The starting design is a 92-residue minibinder directed at a DUF4183 domain-containing protein from Clostridium. All structures and binding outcomes described here are computational predictions, not assay results.

Target sequence: MASIEQFEYFELNPNEFNSTEIPVSIMPYVISEVFIDEVIPGNLIWINAVIGGVDNDNETKAASLNINLYKGNVFIPGKEIYSSYIEVDKDGDGDITNVPLSYVDPINKAATNVRYVLTVQLTSNVINVFIRGPITFTALRIRP

Starting binder sequence: MEDFEDAFEKLLELFAEFVEFMADIMKEAKKAEKEKIKKSRRGGGREEEEERRRFTRRQWRQMMEQFNRFMEGMEEQFEMIEKEYLEELEDQ

The two are predicted to dock like this:
Amino acid sequence: MASIEQFEYFELNPNEFNSTEIPVSIMPYVISEVFIDEVIPGNLIWINAVIGGVDNDNETKAASLNINLYKGNVFIPGKEIYSSYIEVDKDGDGDITNVPLSYVDPINKAATNVRYVLTVQLTSNVINVFIRGPITFTALRIRP
Amino acid sequence: MEDFEDAFEKLLELFAEFVEFMADIMKEAKKAEKEKIKKSRRGGGREEEEERRRFTRRQWRQMMEQFNRFMEGMEEQFEMIEKEYLEELEDQ
Repeated sequence: MASIEQFEYFELNPNEFNSTEIPVSIMPYVISEVFIDEVIPGNLIWINAVIGGVDNDNETKAASLNINLYKGNVFIPGKEIYSSYIEVDKDGDGDITNVPLSYVDPINKAATNVRYVLTVQLTSNVINVFIRGPITFTALRIRP
Repeated sequence: MEDFEDAFEKLLELFAEFVEFMADIMKEAKKAEKEKIKKSRRGGGREEEEERRRFTRRQWRQMMEQFNRFMEGMEEQFEMIEKEYLEELEDQ
């Protein structure tokens, strides 16, 4: 019988759209993190997130973003365990984009204090790209 | 060891791209400011001048916020890569 052995979450202004203005660059920016106390082989970590309010205020350039999930502290290409890509058109029609994410991380090695980190970054430089919220990020440790 | 060298190289590439990007923005800001000075010679009230100053301050704040976040992220990544490298040496 499957069991939930740990639940962790992060949230930023879940009831308030457009309550923040996080500028995005080509450098990965941590928008959320959670810690799982302990994992053993056979555990599944079910990750869910909604990144709300992806907004491109640049009037002349479209922007492309990666929303990446990392396990650990180093956020370079090839270290992401899940990657989502989104294009956001130039400002001119008022569009705001929300990005959902769901992923299951199967555990093959025992570990403690496992950090899951959600980052955003541009794929190429565009000024005035923002994450405006809300943000939710959850992790469940499941013993199947 | 090659993974750590690659990580440092990738961060340096991001830094170079960002510096070039900031320089380009500063050039465009100077060009736009010169155009506004030319247009303001046609006359403008005190309220219009104050609004232009408020807009310019907002743009500068946004640029500085993006710069600060980039540098903070860069510093953190250099520190984390160095930390993992030192931990790997200790495990030898």

The binder lays two helices against a surface made mostly of loops. On helix 1, A7 and K10 meet target I76 and P77, L14 and E17 flank target I26, and F21 and I25 cover the target's N125–I127 segment. On helix 2, Q66 hydrogen-bonds to the backbone of target V24, R69 engages target P23 and Y29, and F70 and M74 gather around target M27. Further along, Q77, M80 and I81 rest against the target's N73–F75 loop.

Each mutant is built on, and compared with, the best design so far, called the template. Substitutions are always in the binder, and target residues are labelled as such.

## Mutant 1

With L11M, F21V and Q66G, predicted affinity is greatly diminished, and no reliable binding mode emerges. In the template, L11 grazes target M27, F21 covers target N125–I127, and Q66 bonds to the target backbone. Valine offers less surface than phenylalanine, while glycine has no side chain to bond with and tends to destabilize helices. Either change could contribute.

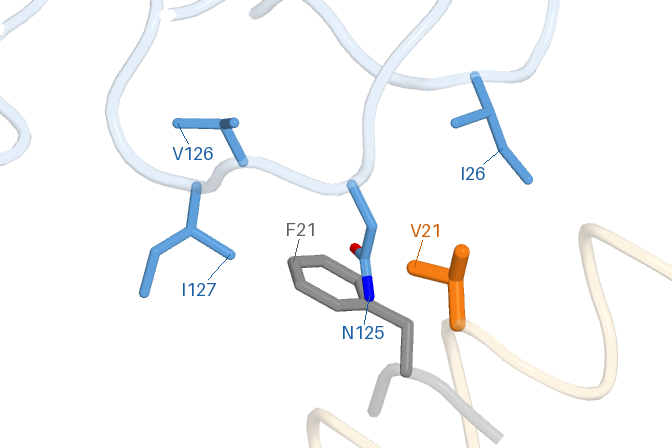
F21V near target I26 and N125–I127, with the old side chain in gray, the new one in orange and target residues in blue. Here and below, any dashes link polar atoms that lie close in one sampled model; the discussion ignores those that don't recur across predictions.

## Mutant 2

The combination of E17Q, F21Y and Q77N is classed as affinity-reducing in the prediction, and its placement is uncertain. E17Q removes a charge beside target I26, and F21Y adds a hydroxyl to the ring lying against target N125–I127. Q77N shortens a side chain whose amide reaches the backbone of target N73 and F75. Those bonds may need glutamine's length, but the three effects cannot be separated.

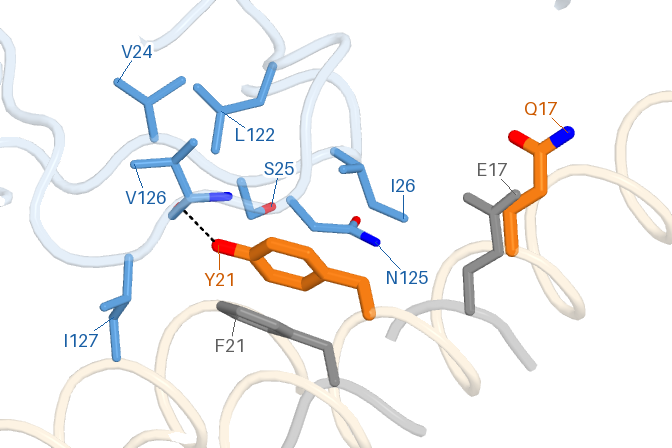
F21Y and E17Q near target V24–I26, L122 and N125–I127.

## Mutant 3

Adding E17D, Q66L and Q77W is expected to make binding much weaker, with no dependable model of the complex. E17D shortens a side chain touching target I26. The other substitutions replace both glutamines that bond to the target backbone. Leucine cannot make such bonds and tryptophan is far bulkier, so the loss of these polar anchors is a plausible cause.

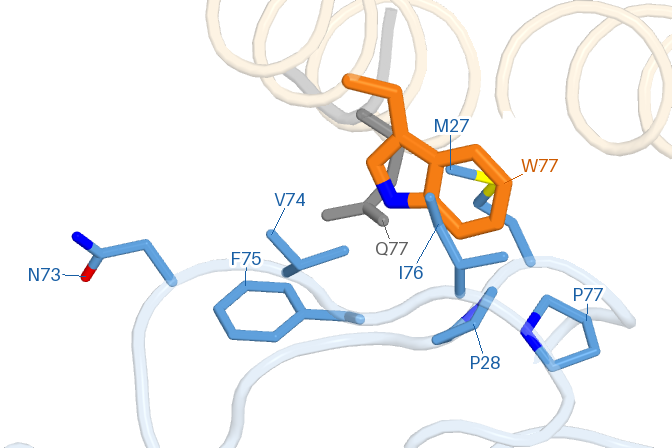
Q77W near target M27, P28 and N73–P77.

## Mutant 4

With F21Y, S40I and Q59M, predicted affinity is greatly improved, and this mutant becomes the template. Y21 keeps contact with target N125 and V126, adds target I26 and L122, and hydrogen-bonds to the backbone of target V126. It no longer touches target I127, which M59 now meets from helix 2, where Q59 had no steady partner. Position 40 makes no lasting contact before or after.

Elsewhere, K10 and L11 gain target I76, D24 bonds to target N125, and E17 leaves target I26. Tyrosine appears to suit a site offering both nonpolar side chains and an accessible backbone, and methionine suits the aliphatic target I127. No substitution can be credited alone, and F21Y also appears in mutant 2, which fares worse with different partners.

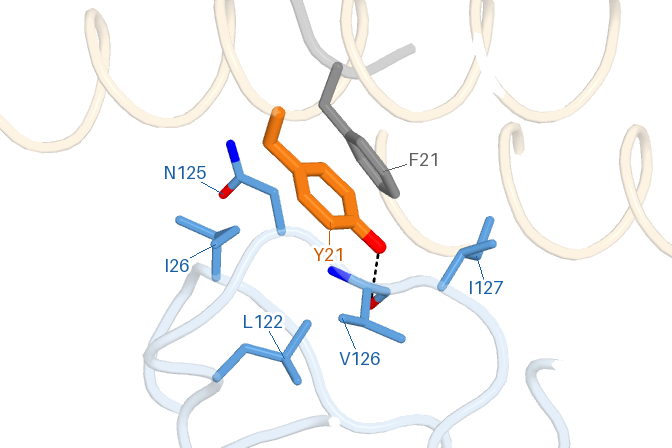
F21Y near target I26, L122 and N125–I127.

## Mutant 5

The set Y21L, E65I and Q66F is predicted to be strongly affinity-reducing, and yields no trustworthy placement. Leucine lacks the ring and hydroxyl with which Y21 engages target V126 and its neighbours. Phenylalanine cannot reproduce the template's hydrogen bonds from Q66 to target V24 and S25. E65 only skims target P23, and the part played by its replacement is unresolved here.

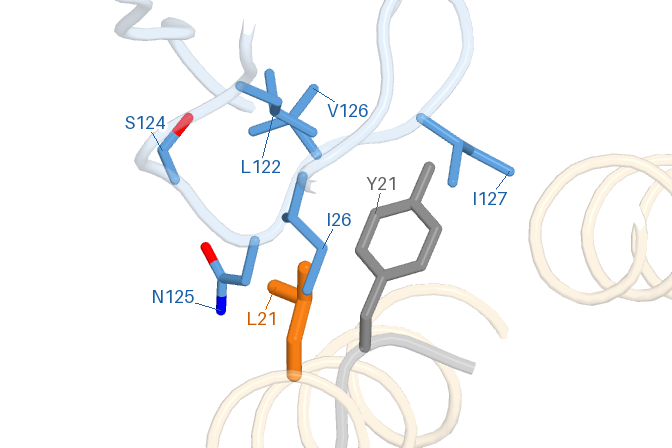
Y21L near target I26, L122 and S124–I127.

## Mutant 6

Introducing L14M, T56V and Q62S should weaken binding, according to the prediction. M14 keeps target M27 but trades target I26 for P28, I76 and P77, while binder F18 picks up target I26. S62 retains target I127 but loses F130, and position 56 has no steady contact in either form. Y21 also loses its packing against target V126, and Q77 against target M27. Methionine's wider reach evidently does not offset the combined losses.

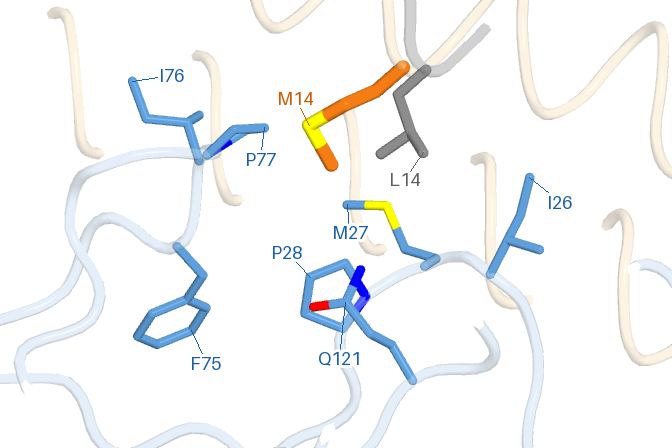
L14M near target I26–P28, F75–P77 and Q121.

## Mutant 7

With R58M alone, predicted affinity is diminished. Neither arginine nor methionine contacts the target steadily from this helix 2 position, and the only contact change is a new salt bridge between E84 and target K79. The contacts do not explain the result.

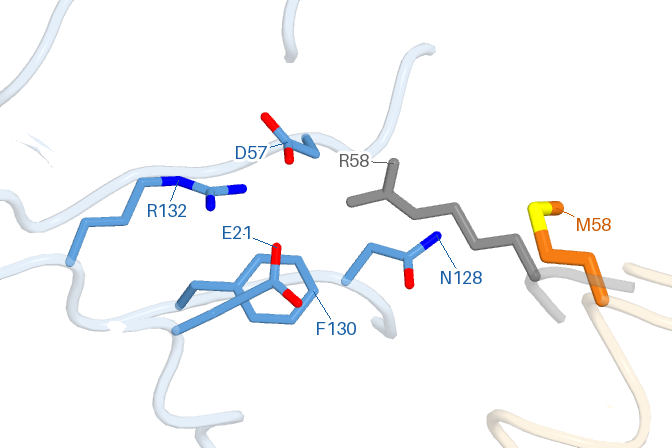
R58M, with target E21, D57, N128, F130 and R132.

## Mutant 8

L14V is classed as affinity-reducing in the prediction. L14 sits against target I26 and M27, whereas V14 only brushes target M27 and P77. The shorter, β-branched side chain probably cannot fill the space between helix 1 and this hydrophobic loop.

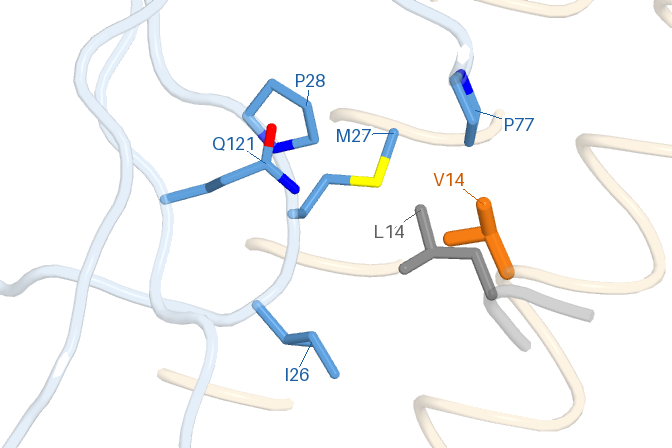
L14V near target I26–P28, P77 and Q121.

## Mutant 9

Adding F70L is expected to make binding much weaker, and the binder no longer docks convincingly. In the template, F70 lies against target M27. Aromatic rings pair well with methionine's sulfur-containing side chain, and leucine may offer too little surface, or the wrong shape, to take the ring's place.

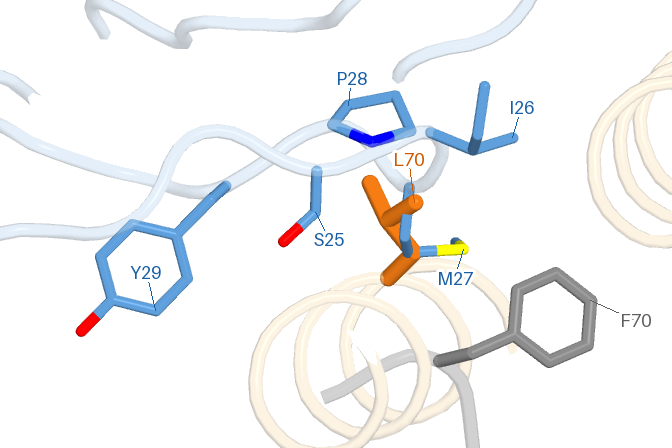
F70L near target S25–Y29, with the mutant laid onto the template's pose.

## Mutant 10

With Q66N, predicted affinity is greatly diminished. Q66 hydrogen-bonds to the backbone of target V24 and to target S25, while N66 makes only glancing contact with these residues and target I127. Y21 also loses its packing against target V126. The amide is kept but sits one methylene closer to the helix, which suggests that reach matters as much as polarity.

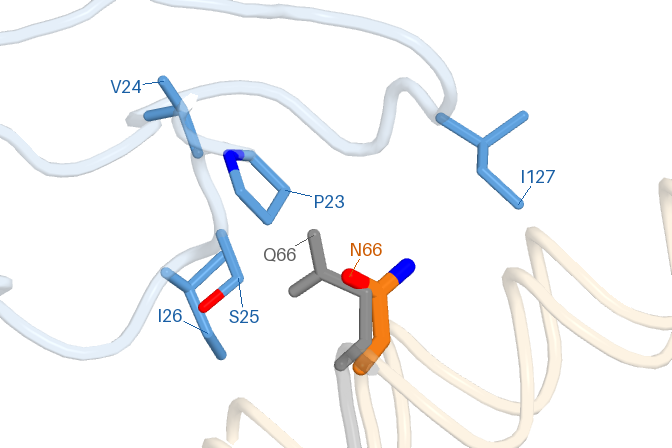
Q66N near target P23–I26 and I127.

## Mutant 11

Q62T is predicted to be strongly affinity-reducing. Q62 spans target I127 and F130, but T62, like the earlier serine, reaches only target I127. Y21 loses both its packing and its backbone hydrogen bond at target V126, and K10 loses target I76, although F18 gains target I26. A short side chain here may let the binder settle differently, disturbing helix 1 contacts.

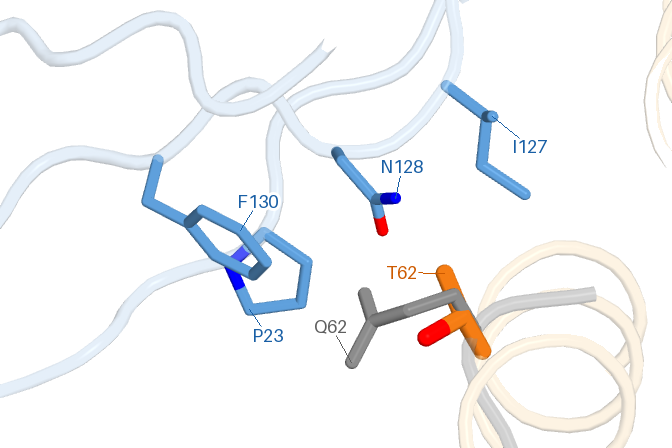
Q62T near target P23, I127, N128 and F130.

## Mutant 12

Introducing E28Q, Q62F and R69E is predicted to weaken binding greatly, leaving the pose undetermined. In the template, E28 forms a salt bridge with target K61 and hydrogen bonds with target N58 and T60, and glutamine removes the charge that the bridge needs. Q62F places a rigid ring where a flexible chain meets target I127 and F130. R69E reverses the charge of a residue that lies against target Y29 and donates a hydrogen bond to the backbone of target P23. Any of these could be costly.

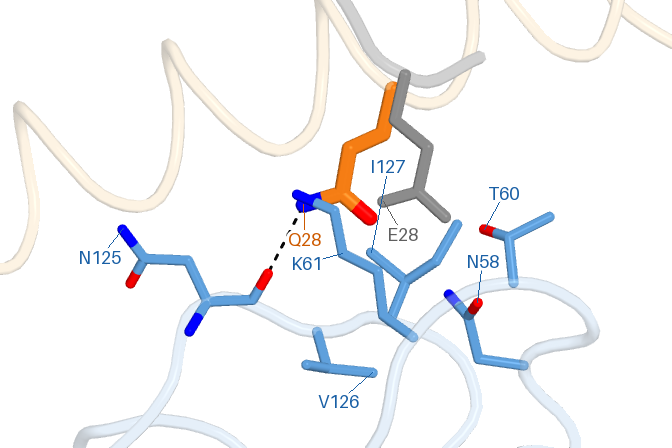
E28Q near target N58, T60, K61 and N125–I127.

## Mutant 13

With F70W, predicted affinity is greatly diminished, and no credible complex is obtained. Tryptophan stays aromatic but is larger than the phenylalanine resting on target M27. Taken with F70L, this suggests a closely fitted site where neither hydrophobicity nor aromaticity alone is enough.

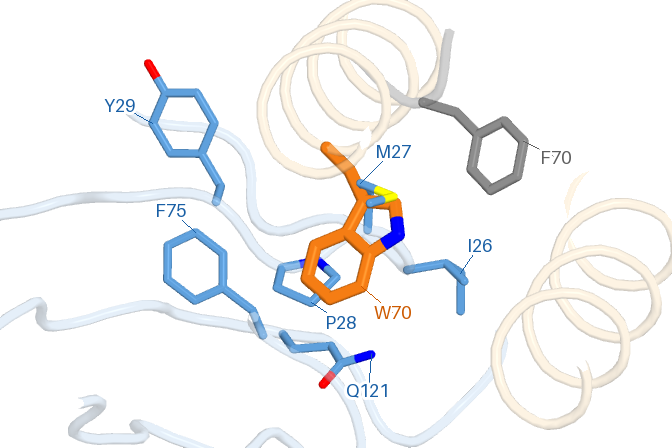
F70W near target I26–Y29, F75 and Q121, with the mutant laid onto the template's pose.

## Mutant 14

F18R is classed as strongly affinity-reducing in the prediction, with no well-defined binding mode. F18 has only marginal contact with target I26, so lost packing hardly accounts for the outcome. Arginine may bring a charge into nonpolar surroundings or disturb the packing between the binder's helices.

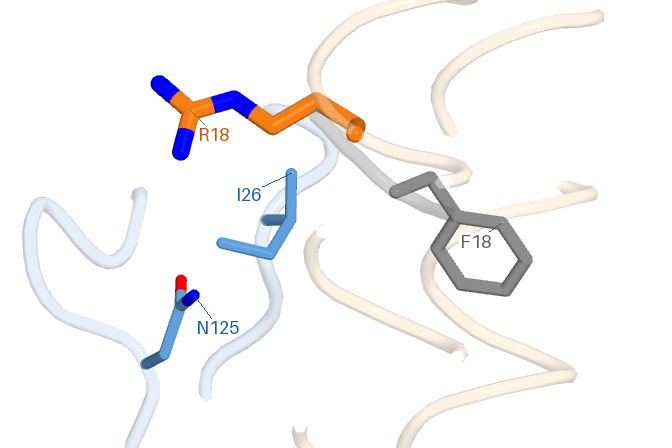
F18R near target I26 and N125, with the mutant laid onto the template's pose.

## Mutant 15

Adding E65D, Q77Y and E84D is expected to make binding much weaker, and the binder shifts on the target. Y77 touches target V74, I76 and K79, but gives up glutamine's contact with target M27 and its backbone bonds to target N73 and F75. The shorter D65 and D84 lose touch with target P23 and V74, respectively.

On helix 1, K10 and L11 leave target I76, and Y21 leaves target I26. New contacts from E17 to target I26 and N125, and from F18 to target M27, do not compensate. The bulky ring at position 77 may drive the shift, though it is not tested alone.

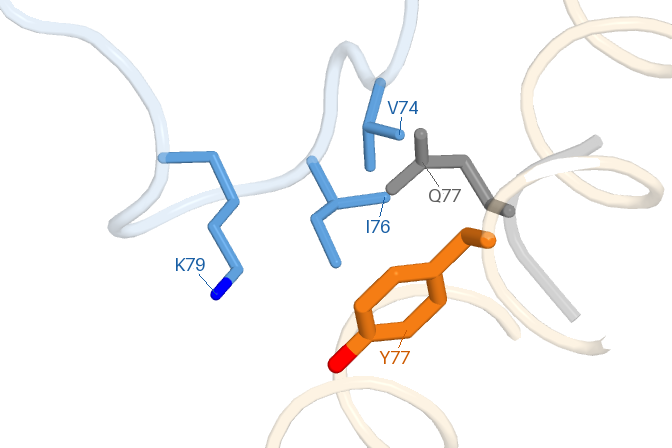
Q77Y near target V74, I76 and K79, with the template binder laid onto the new pose.

## Mutant 16

With K10L, Q66L and I81H, predicted affinity is greatly diminished, and the binder's position cannot be assigned reliably. K10 lies along target I76 and P77 and bonds to the latter's backbone, while Q66 bonds to target V24 and S25. Leucine can supply none of these bonds. Histidine also puts a polar ring where I81 meets the nonpolar target V74. The damage may be cumulative.

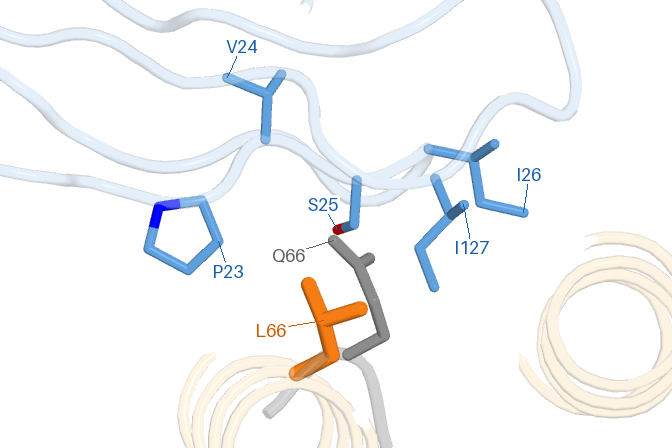
Q66L near target P23–I26 and I127.

## Mutant 17

E65I alone is predicted to be affinity-enhancing and is carried forward. Where E65 only skims target P23, I65 packs against it, probably because an aliphatic side chain suits the proline ring better than a carboxylate does. R69 gains a hydrogen bond to target S25, while E28 loses its bond to target T60. In hindsight, the decline in mutant 5 more likely reflects Y21L, Q66F or the combination.

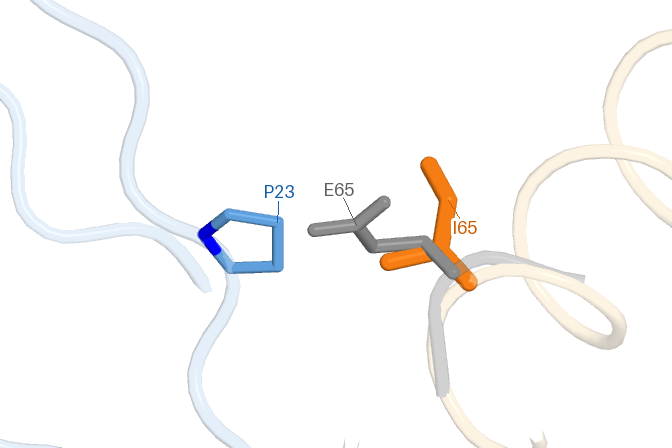
E65I beside target P23.

## Final design and target preferences

The best design is mutant 17, which carries F21Y, S40I, Q59M and E65I. It is predicted to bind far more tightly than the starting design, and its interface is modelled with confidence.

Final binder sequence: MEDFEDAFEKLLELFAEFVEYMADIMKEAKKAEKEKIKKIRRGGGREEEEERRRFTRRMWRQMMIQFNRFMEGMEEQFEMIEKEYLEELEDQ

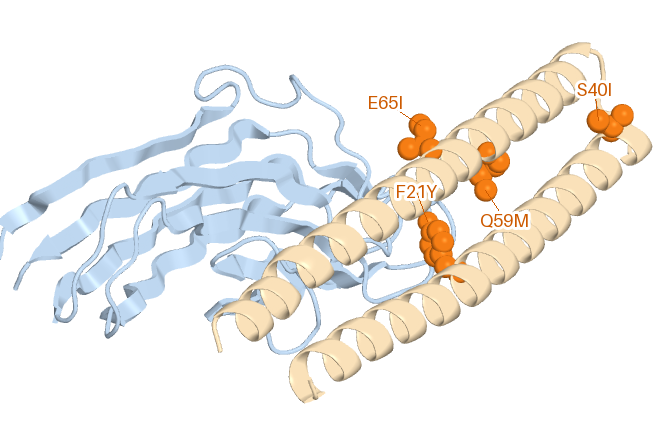
The final complex, with the target in pale blue, the binder in pale orange and side chains that differ from the start as orange spheres.

The predictions favor closely fitted nonpolar side chains along the target's P23–M27 loop: isoleucine at binder position 65 for target P23, leucine at 14 for target I26 and M27, and phenylalanine at 70 for target M27. They also favor keeping F18, despite its slight contact. Around target V126, I127 and F130, the preferred arrangement combines Y21, I25 and M59 with the long side chain of Q62, although Y21 and M59 are supported only as part of a joint change.

Polar groups are favored where they can reach the target's loop backbones. Q66, which bonds to target V24 and S25, has the clearest support, since even asparagine fares poorly. Q77 at target N73 and F75, K10 at target P77, R69 at target P23 and the salt bridge from E28 to target K61 all persist in the best design, but are altered only alongside other positions.

The predictions disfavor shortening the side chains at positions 14, 62 and 66, making position 70 smaller or larger, placing arginine at 18, and replacing the backbone-bonding glutamines with hydrophobic or aromatic residues. As R58M shows, even a position without steady target contact may not be free to change.